# Editing a nanobody against 3-dehydroquinate dehydratase

The target, 3-dehydroquinate dehydratase from Actinomycetota: MNDNSILLAHGPNLNTLGTREPKIYGSTSLGEIETAVRVLGAELGLQVDTLQSNSESVLVQEVQRAKGRYDAIILNAGALTHYSFALGDALAYYGGLVVEVHMTNVYARENWRHLSVVAPHAKGSIVGFGAVGYELAVRAVKQFLSNSL

The starting nanobody, numbered sequentially along its chain: QVQLVESGGGLVQAGGSLRLSCAVSGRTLDIQFNGWFRQAPGKEREFVAGISVNGGGTYVADSAKGRFTISRDNAKNSVYLQMDSLKPEDTALYYCAASDVDFGKRSRRADLYDYWGQGTQVTVSS

Here is the predicted structure of the unmutated complex.
């Protein structure tokens, strides 16, 4: 059935982490985040696959394909979080465990960042903890998959 | 709308070297992982090497470890397989492959790749 596989997905502009506004997003690169999540995942018995795209259509497609393929998605959709109803509908179709992550506290930023089309389809959201938020997300996923009913 | 074109195959003596190239076109920014596979006549297609786009590293099959090196040139959207110390058992049709997802260690599975080239023949004579 499942092999405890999870998808770590990143939306637009997150490929620039590490050099983009380090006072806001920190100095940790996307590759470093992905590696840390894979290492922690393996320690917890989780296989982690990764995806980053600046294309809404690629994210929509891969979220759709995640149905039956991944037991959970950890998602930082970037700005798509705040306006992509197409991504929201793809997450509804997926229907599995979703954990939303943002590196910054989006509620302390511009007003338009306060709405999330991801959050209604997520089990929970982790915001404002920088790269540590991804480690928290992996542990949350492990907890809920271990308690699978 | 991702196209992969291999080149650089040919005939080489045992112990020699070849460099295969894979030109990637189309939606190249969406590619997260590149792989090389090979298939000898009468055998199943097998993984040779793979490379993560986001610095997750490289993977090389045990039969090629120490002899083959995979690399990328982001500016040219190209993937390379440097093959050194070639043996007659390396004779095969070599395929470039790409995926929208980085499957890590599971990237040895051909069924996980979204895009495939037509292949380039490598023949290693004794």
């Amino acid at each position: 059935m499942n092999d405890n596989s999870i998808l770590l997905a990143h939306g637009p502009n997150l490929n620039t982490l590490g050099t983009r506004e380090p006072k806001i997003y920190g100095s940790t690169s996307l590759g470093e985040i992905e590696t840390a999540v894979r290492v922690l995942g393996a320690e917890l018995g989780l296989q982690v696959d990764t995806l980053q795209s600046n294309s809404e259509s690629v994210l929509v497609q891969e979220v759709q394909r995640a149905k039956g393929r991944y037991d959970a998605i950890i998602l930082n959709a970037g700005a798509l979080t705040h306006y992509s109803f197409a991504l929201g509908d793809a997450l509804a179709y997926y229907g599995g465990l979703v954990v939303e992550v943002h590196m910054t506290n989006v509620y302390a930023r511009e007003n338009w960042r306060h709405l999330s089309v991801v959050a209604p389809h997520a089990k929970g959201s982790i915001v404002g903890f920088g790269a540590v938020g991804y480690e928290l997300a992996v542990r949350a996923v492990k907890q809920f998959l271990s308690n699978s009913l | 709308q991702v196209q992969l074109v291999e080149s650089g195959g040919g005939l080489v003596q045992a112990g020699g070297s070849l460099r295969l190239s894979c030109a990637v076109s189309g939606r190249t920014l969406d590619i997260q992982f590149n792989g090389w596979f090979r298939q000898a006549p009468g055998k199943e297609r097998e993984f040779v090497a793979g490379i993560s786009v986001n610095g997750g590293g490289t993977y090389v099959a045990d039969s090629a470890k120490g002899r083959f090196t995979i690399s990328r040139d982001n500016a040219k959207n190209s993937v390379y397989l440097q093959m050194d110390s070639l043996k007659p058992e390396d004779t095969a049709l070599y395929y470039c492959a790409a995926s929208d997802v980085d499957f890590g260690k599971r990237s040895r599975r051909a069924d996980l790749y979204d895009y495939w080239g037509q292949g380039t023949q490598v023949t290693v004579s004794s």

Every structure and outcome here is a computed prediction, and none has been tested in the lab.

## D30N + N54D + V101I + R106G

We begin with D30N + N54D + V101I + R106G, which is predicted to weaken binding greatly. In the starting design, Asp30 in CDR1 hydrogen bonds to the target's Ser53, while Asn54 in CDR2 only grazes the surface. In CDR3, Val101 rests against target Glu62, and Arg106 forms a salt bridge with target Asp49.

The variant has no reliable placement on the target. Glycine cannot make that salt bridge, which makes R106G a suspect, but we cannot separate it from the other edits. We keep the starting design.

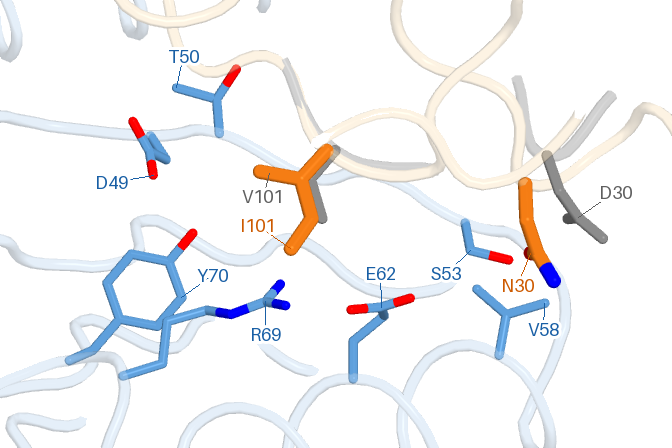
V101I and D30N laid onto the starting pose, with old side chains in gray, new ones in orange, and target residues including Asp49, Ser53 and Glu62 in blue. In every panel, a dashed line is a polar contact in that particular model; the description keeps to bonds found in a majority of the models.

## V101I + F103L

Next comes V101I + F103L, and it scores far below the starting design. The binder's Ile101 reaches further than valine, touching target Leu7, Asp49 and Tyr70 as well as Glu62. Phe103, however, lay against target Asp49 and made a backbone hydrogen bond to target Gln47, and leucine hardly meets the surface.

Loosening that part of CDR3 may cost more than isoleucine gains, though the pair does not isolate either edit. Neither is kept.

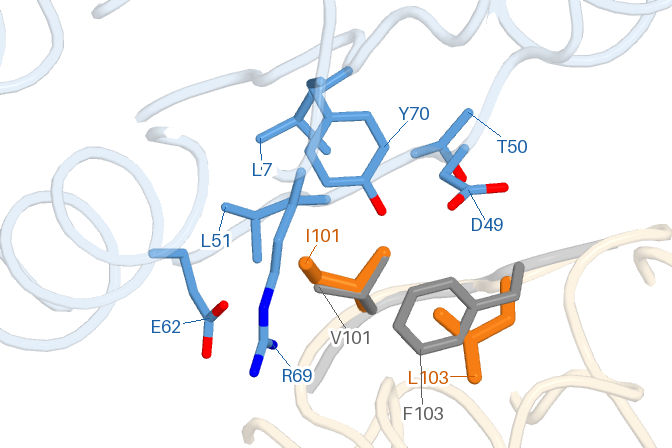
V101I and F103L near target Leu7, Asp49, Glu62 and Tyr70.

## D30E + V101P + R106Y + D114E

With D30E + V101P + R106Y + D114E, predicted binding is much weaker, and no dependable pose emerges. The two glutamates lengthen side chains that reached target Ser53 and Arg65, respectively. Proline restricts the CDR3 backbone, and tyrosine removes the positive charge that paired with target Asp49. Any of these could matter, and the starting design stays.

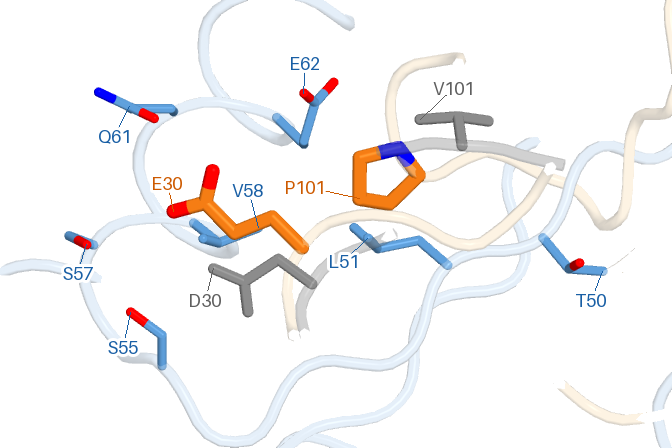
V101P and D30E laid onto the starting pose, near target Leu51, Ser55, Val58 and Glu62.

## L29D + V101I + D102N + D114A

The variant L29D + V101I + D102N + D114A is predicted to strengthen binding. Binder position 29 has no stable contact before or after. Ile101 now lies against target Asp49 and Leu51. Asn102 gives up aspartate's salt bridge to target Arg38, but retains its backbone hydrogen bonds to Arg38 and to Thr50, on a target strand.

Ala114 loses a salt bridge too, with target Arg65, but it also takes a negative charge away from target Glu62. Relieved repulsion and better packing are both plausible explanations, and no single edit can claim the gain. All four go forward as the best design so far.

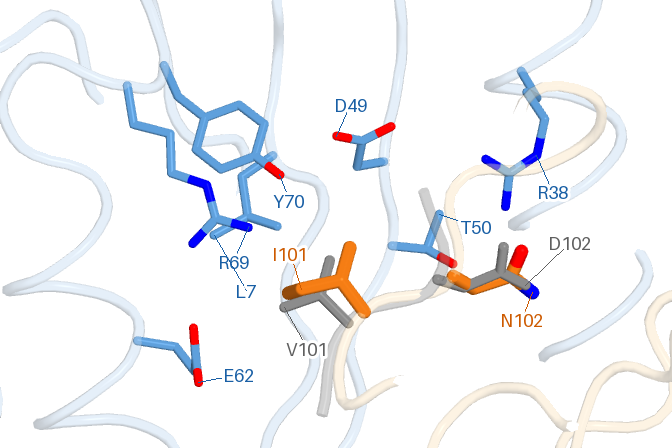
V101I and D102N among target Leu7, Arg38, Asp49 and Thr50.

## R106I

On its own, R106I scores far below the best design so far. The binder's Arg106 lies along target Gln47, hydrogen bonds to it and pairs with Asp49. Isoleucine is shorter, uncharged and unable to make either polar interaction, and the nanobody no longer settles into a credible pose.

We can infer that this arginine is an anchor, which also fits the earlier variants carrying glycine or tyrosine here. Arg106 stays.

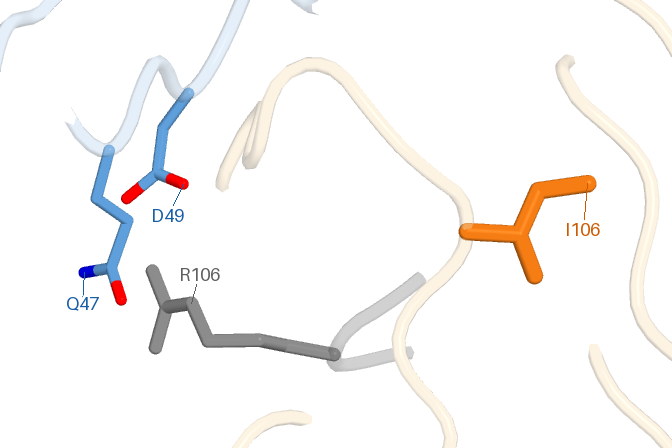
R106I laid onto the earlier pose, beside target Gln47 and Asp49.

## D100F

D100F is predicted to strengthen binding. In the best design so far, Asp100 of CDR3 has a salt bridge to target Arg65 but sits close to the like charge of Glu62. Phenylalanine instead packs against Val58 and Glu62 on the target's helix. The likely benefit is that it removes repulsion and covers nonpolar surface at once.

The pose also shifts. The binder's Arg27 gains contacts with target Ser55 and Val58, and Ile101 reaches target Leu7, while binder Gln32 and Asn54 lose contacts. We carry Phe100 forward.

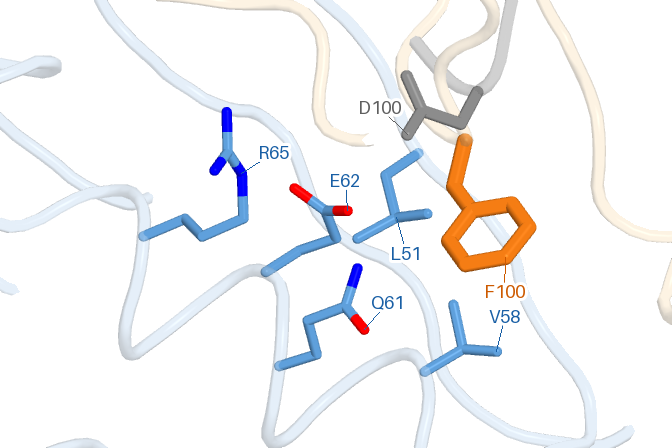
D100F beside target Val58, Glu62 and Arg65.

## I101Q

For I101Q, the prediction is a large loss of binding. The binder's Ile101 now nestles among target Leu7, Asp49, Glu62 and Tyr70. Glutamine still touches Leu7 and Tyr70, and it even hydrogen bonds to Glu62 and Tyr70.

So why the loss? A polar amide sheds water to enter this site, and its new bonds may not repay that cost or replace isoleucine's snug fit. Further along CDR3, Leu112 and Ala114 also lose their packing against the target. We keep isoleucine.

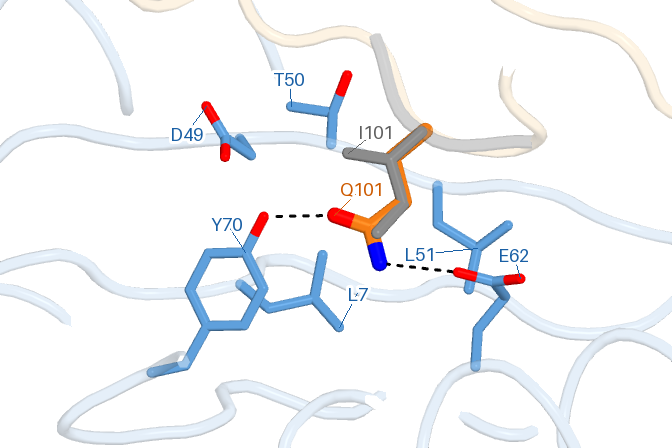
I101Q among target Leu7, Asp49, Glu62 and Tyr70.

## F100Y

F100Y leaves predicted binding about the same. Tyrosine covers target Val58 and Glu62 just as phenylalanine does, and its hydroxyl finds no bonding partner. The ring appears to do the work, so Phe100 remains.

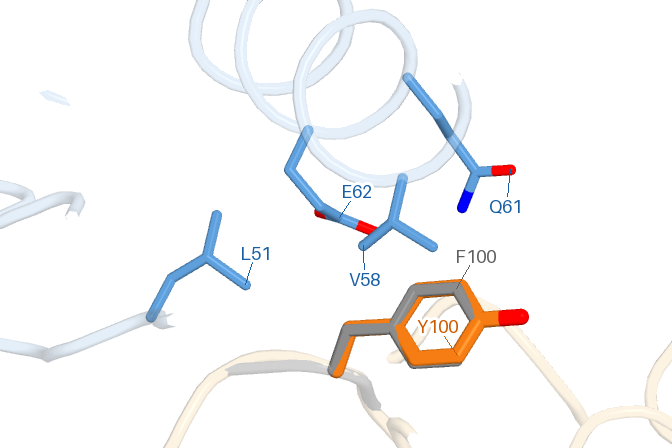
F100Y against target Val58 and Glu62.

## F103E

F103E is predicted to weaken binding sharply. The binder's Phe103 rests on target Asp49, whereas glutamate scarcely reaches it. We have removed a broad nonpolar surface and introduced a negative charge near an acidic residue, and both probably hurt. The edit is dropped.

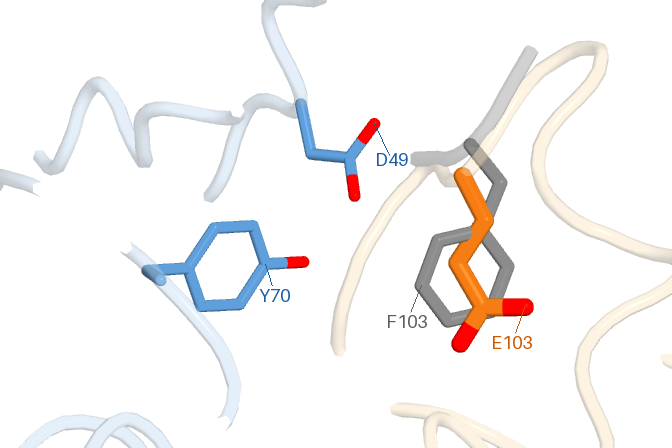
F103E near target Asp49 and Tyr70.

## F100L + F103W + R106W + L112P

The combination F100L + F103W + R106W + L112P scores far below the best design so far, and its position on the target is uncertain. These edits disturb much of CDR3: the ring on target Val58, the ring on Asp49, the arginine paired with Asp3 and Asp49, and the leucine contacting Arg65 and Arg69.

Replacing binder Arg106 was enough to lose the pose before, so this result says little about the other substitutions. None is retained.

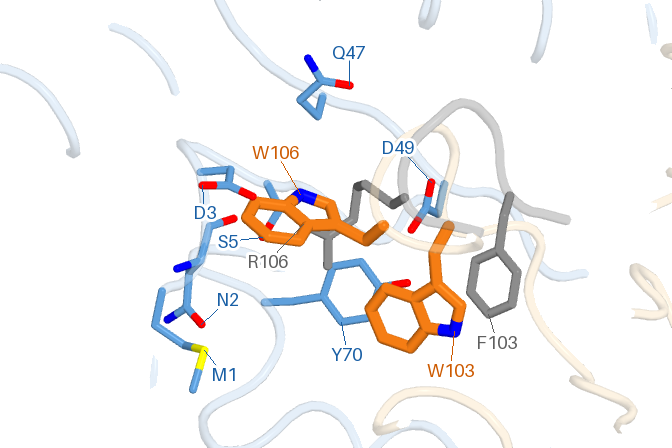
R106W and F103W laid onto the earlier pose, near target Asp3, Gln47, Asp49 and Tyr70.

## D30N

D30N, now alone, makes no appreciable difference to predicted binding. In CDR1, asparagine preserves aspartate's hydrogen bond to target Ser53 and its packing on Val58. This spot seems to suit a small hydrogen-bonding side chain, with or without charge. We stay with Asp30.

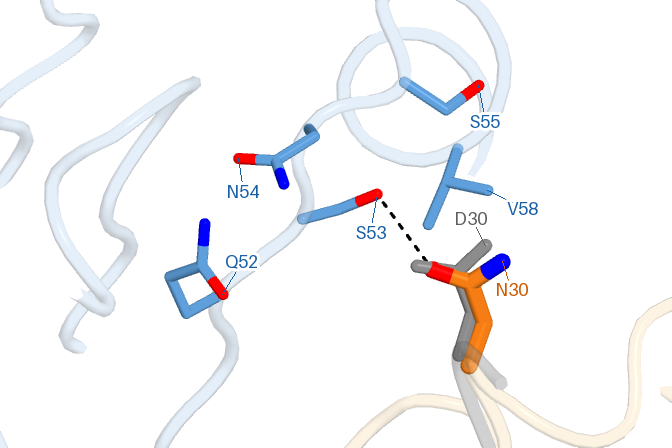
D30N beside target Ser53 and Val58.

## A114W

A114W scores about level with the best design so far. The binder's Ala114 touches target Arg65, and the much larger tryptophan reaches Arg69 as well. Meanwhile, binder Leu112 loses its contacts with those same arginines. It looks like one set of contacts traded for another, and alanine stays.

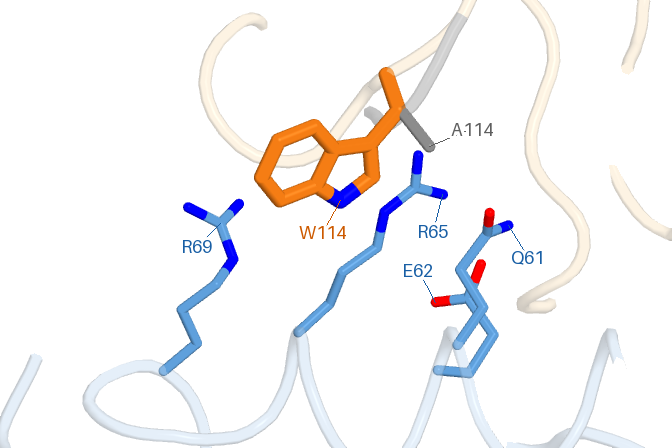
A114W beside target Arg65 and Arg69.

## R109K

R109K is predicted to strengthen binding. Arg109 in CDR3 held the target's N-terminus through a hydrogen bond to the Met1 backbone and a salt bridge with Asp3. Lysine makes no lasting contact at all.

Nearby, binder Arg106 lets go of target Asp3, hydrogen bonds to the backbone of Val48 and comes close to the like charge of Arg38. Binder Arg108 gains a hydrogen bond to target Gln47. Perhaps releasing the terminus lets the loop sit better, but the contacts do not clearly explain the gain. Lys109 goes forward.

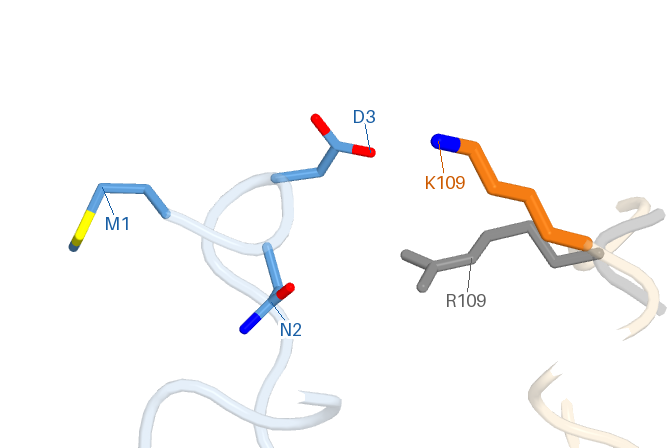
R109K near target Met1, Asn2 and Asp3.

## F33T + F103L

F33T + F103L scores above the best design so far. Binder position 33, in CDR1, has no persistent target contact with either side chain. Leu103 keeps the packing on target Asp49. Around it, binder Asn102 adds a hydrogen bond to target Arg38, while Arg106 packs on Asp49 and moves away from Arg38's positive charge. The recently gained bonds to target Val48 and Gln47 disappear.

Notice that F103L earlier belonged to a variant with much weaker predicted binding. Its effect may depend on the surrounding loop, or F33T may help indirectly. We keep both edits without knowing which is responsible.

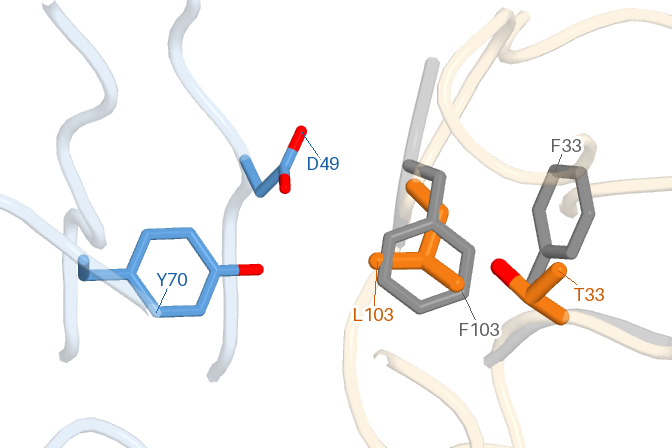
F103L and F33T, with target Asp49 and Tyr70.

## F100Y revisited

In this updated background, F100Y leaves predicted binding essentially unchanged. Either ring lies on target Val58 and Glu62, and an added contact between binder Arg27 and Val58 brings no clear benefit. We keep phenylalanine.

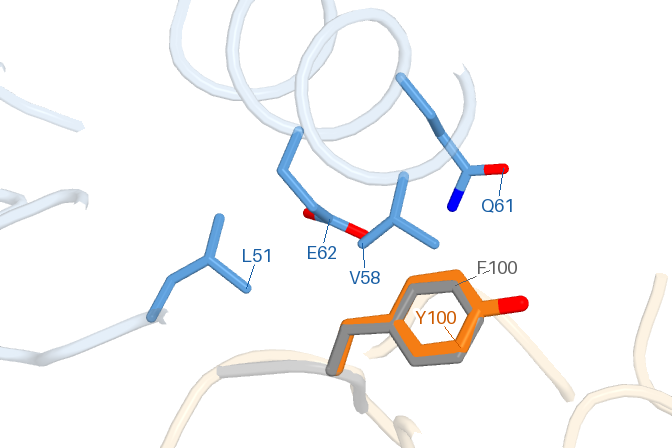
F100Y with target Leu51, Val58, Gln61 and Glu62.

## F100G + D111G

Predicted binding falls steeply with F100G + D111G. Without its ring, binder position 100 only brushes target Leu51 and Glu62. Gly111 retains a backbone hydrogen bond to target Arg69 but loses the one to Arg65.

The losses spread, as binder Asp30, Leu103 and Tyr113 give up contacts with target Ser53, Asp49 and Arg65, respectively. Missing packing and a floppier CDR3 could both contribute. Neither glycine is kept.

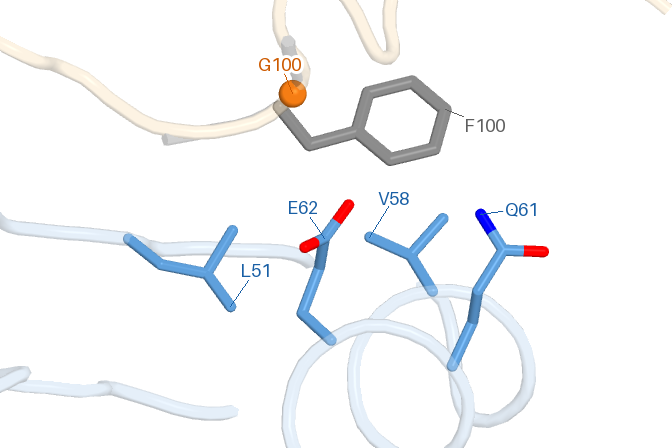
F100G near target Leu51, Val58 and Glu62.

## R27E + D30F

R27E + D30F is predicted to weaken binding. In CDR1, Arg27 hydrogen bonded to target Ser55, and glutamate makes only glancing contact with Ser57. Phe30 packs on target Ser55 and Val58 but cannot supply aspartate's hydrogen bond to Ser53. Binder Asn102 also loses a hydrogen bond to target Arg38.

The serines seem better served by hydrogen bonds than by extra bulk, although we cannot divide the loss between the edits. Both are dropped.

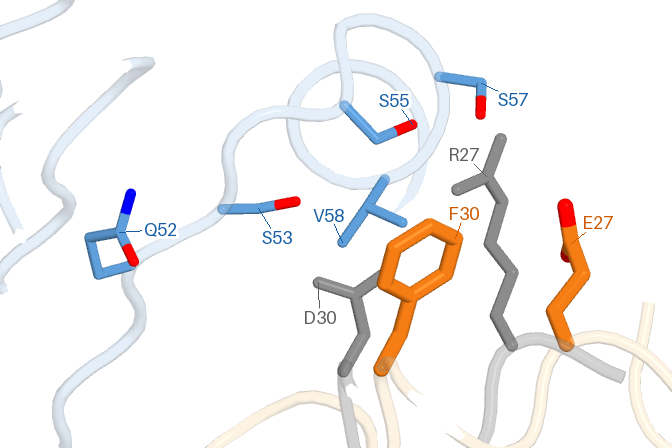
D30F and R27E near target Ser53, Ser55, Ser57 and Val58.

## What this target wants from a binder

The best design overall carries L29D + F33T + D100F + V101I + D102N + F103L + R109K + D114A. It scores far above the starting nanobody, and its interface is predicted with confidence.

Its sequence is: QVQLVESGGGLVQAGGSLRLSCAVSGRTDDIQTNGWFRQAPGKEREFVAGISVNGGGTYVADSAKGRFTISRDNAKNSVYLQMDSLKPEDTALYYCAASFINLGKRSRKADLYAYWGQGTQVTVSS

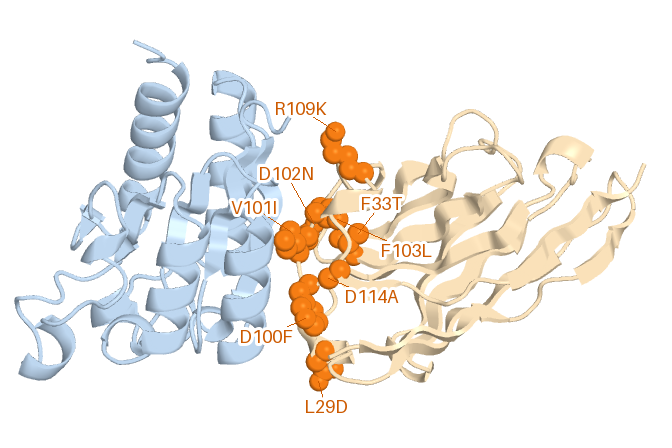
The whole final complex, with the target in pale blue, the binder in pale orange and the side chains that differ from the start as orange spheres.

The predictions favor an interface carried by CDR3. They call for an aromatic ring at binder position 100, over target Val58 and Glu62, and a branched nonpolar side chain at 101, among target Leu7, Asp49, Glu62 and Tyr70. Binder position 102 holds target Arg38 and Thr50 through its backbone and does not appear to need a charge. Position 103 suits a nonpolar side chain, either phenylalanine or, in the later background, leucine. Position 106 needs its arginine, facing target Gln47 and Asp49.

Binder residues 111 to 115 add support along target Gln61, Arg65 and Arg69, much of it through the backbone, and either alanine or tryptophan fits at 114. Lysine is preferred to arginine at 109. In CDR1, the predictions favor hydrogen bonds to target Ser55 and Ser53, from Arg27 and from aspartate or asparagine at 30.

They argue against an acidic side chain at binder position 100 or 103, glutamine at 101, paired glycines at 100 and 111, and replacing Arg106 with an uncharged residue.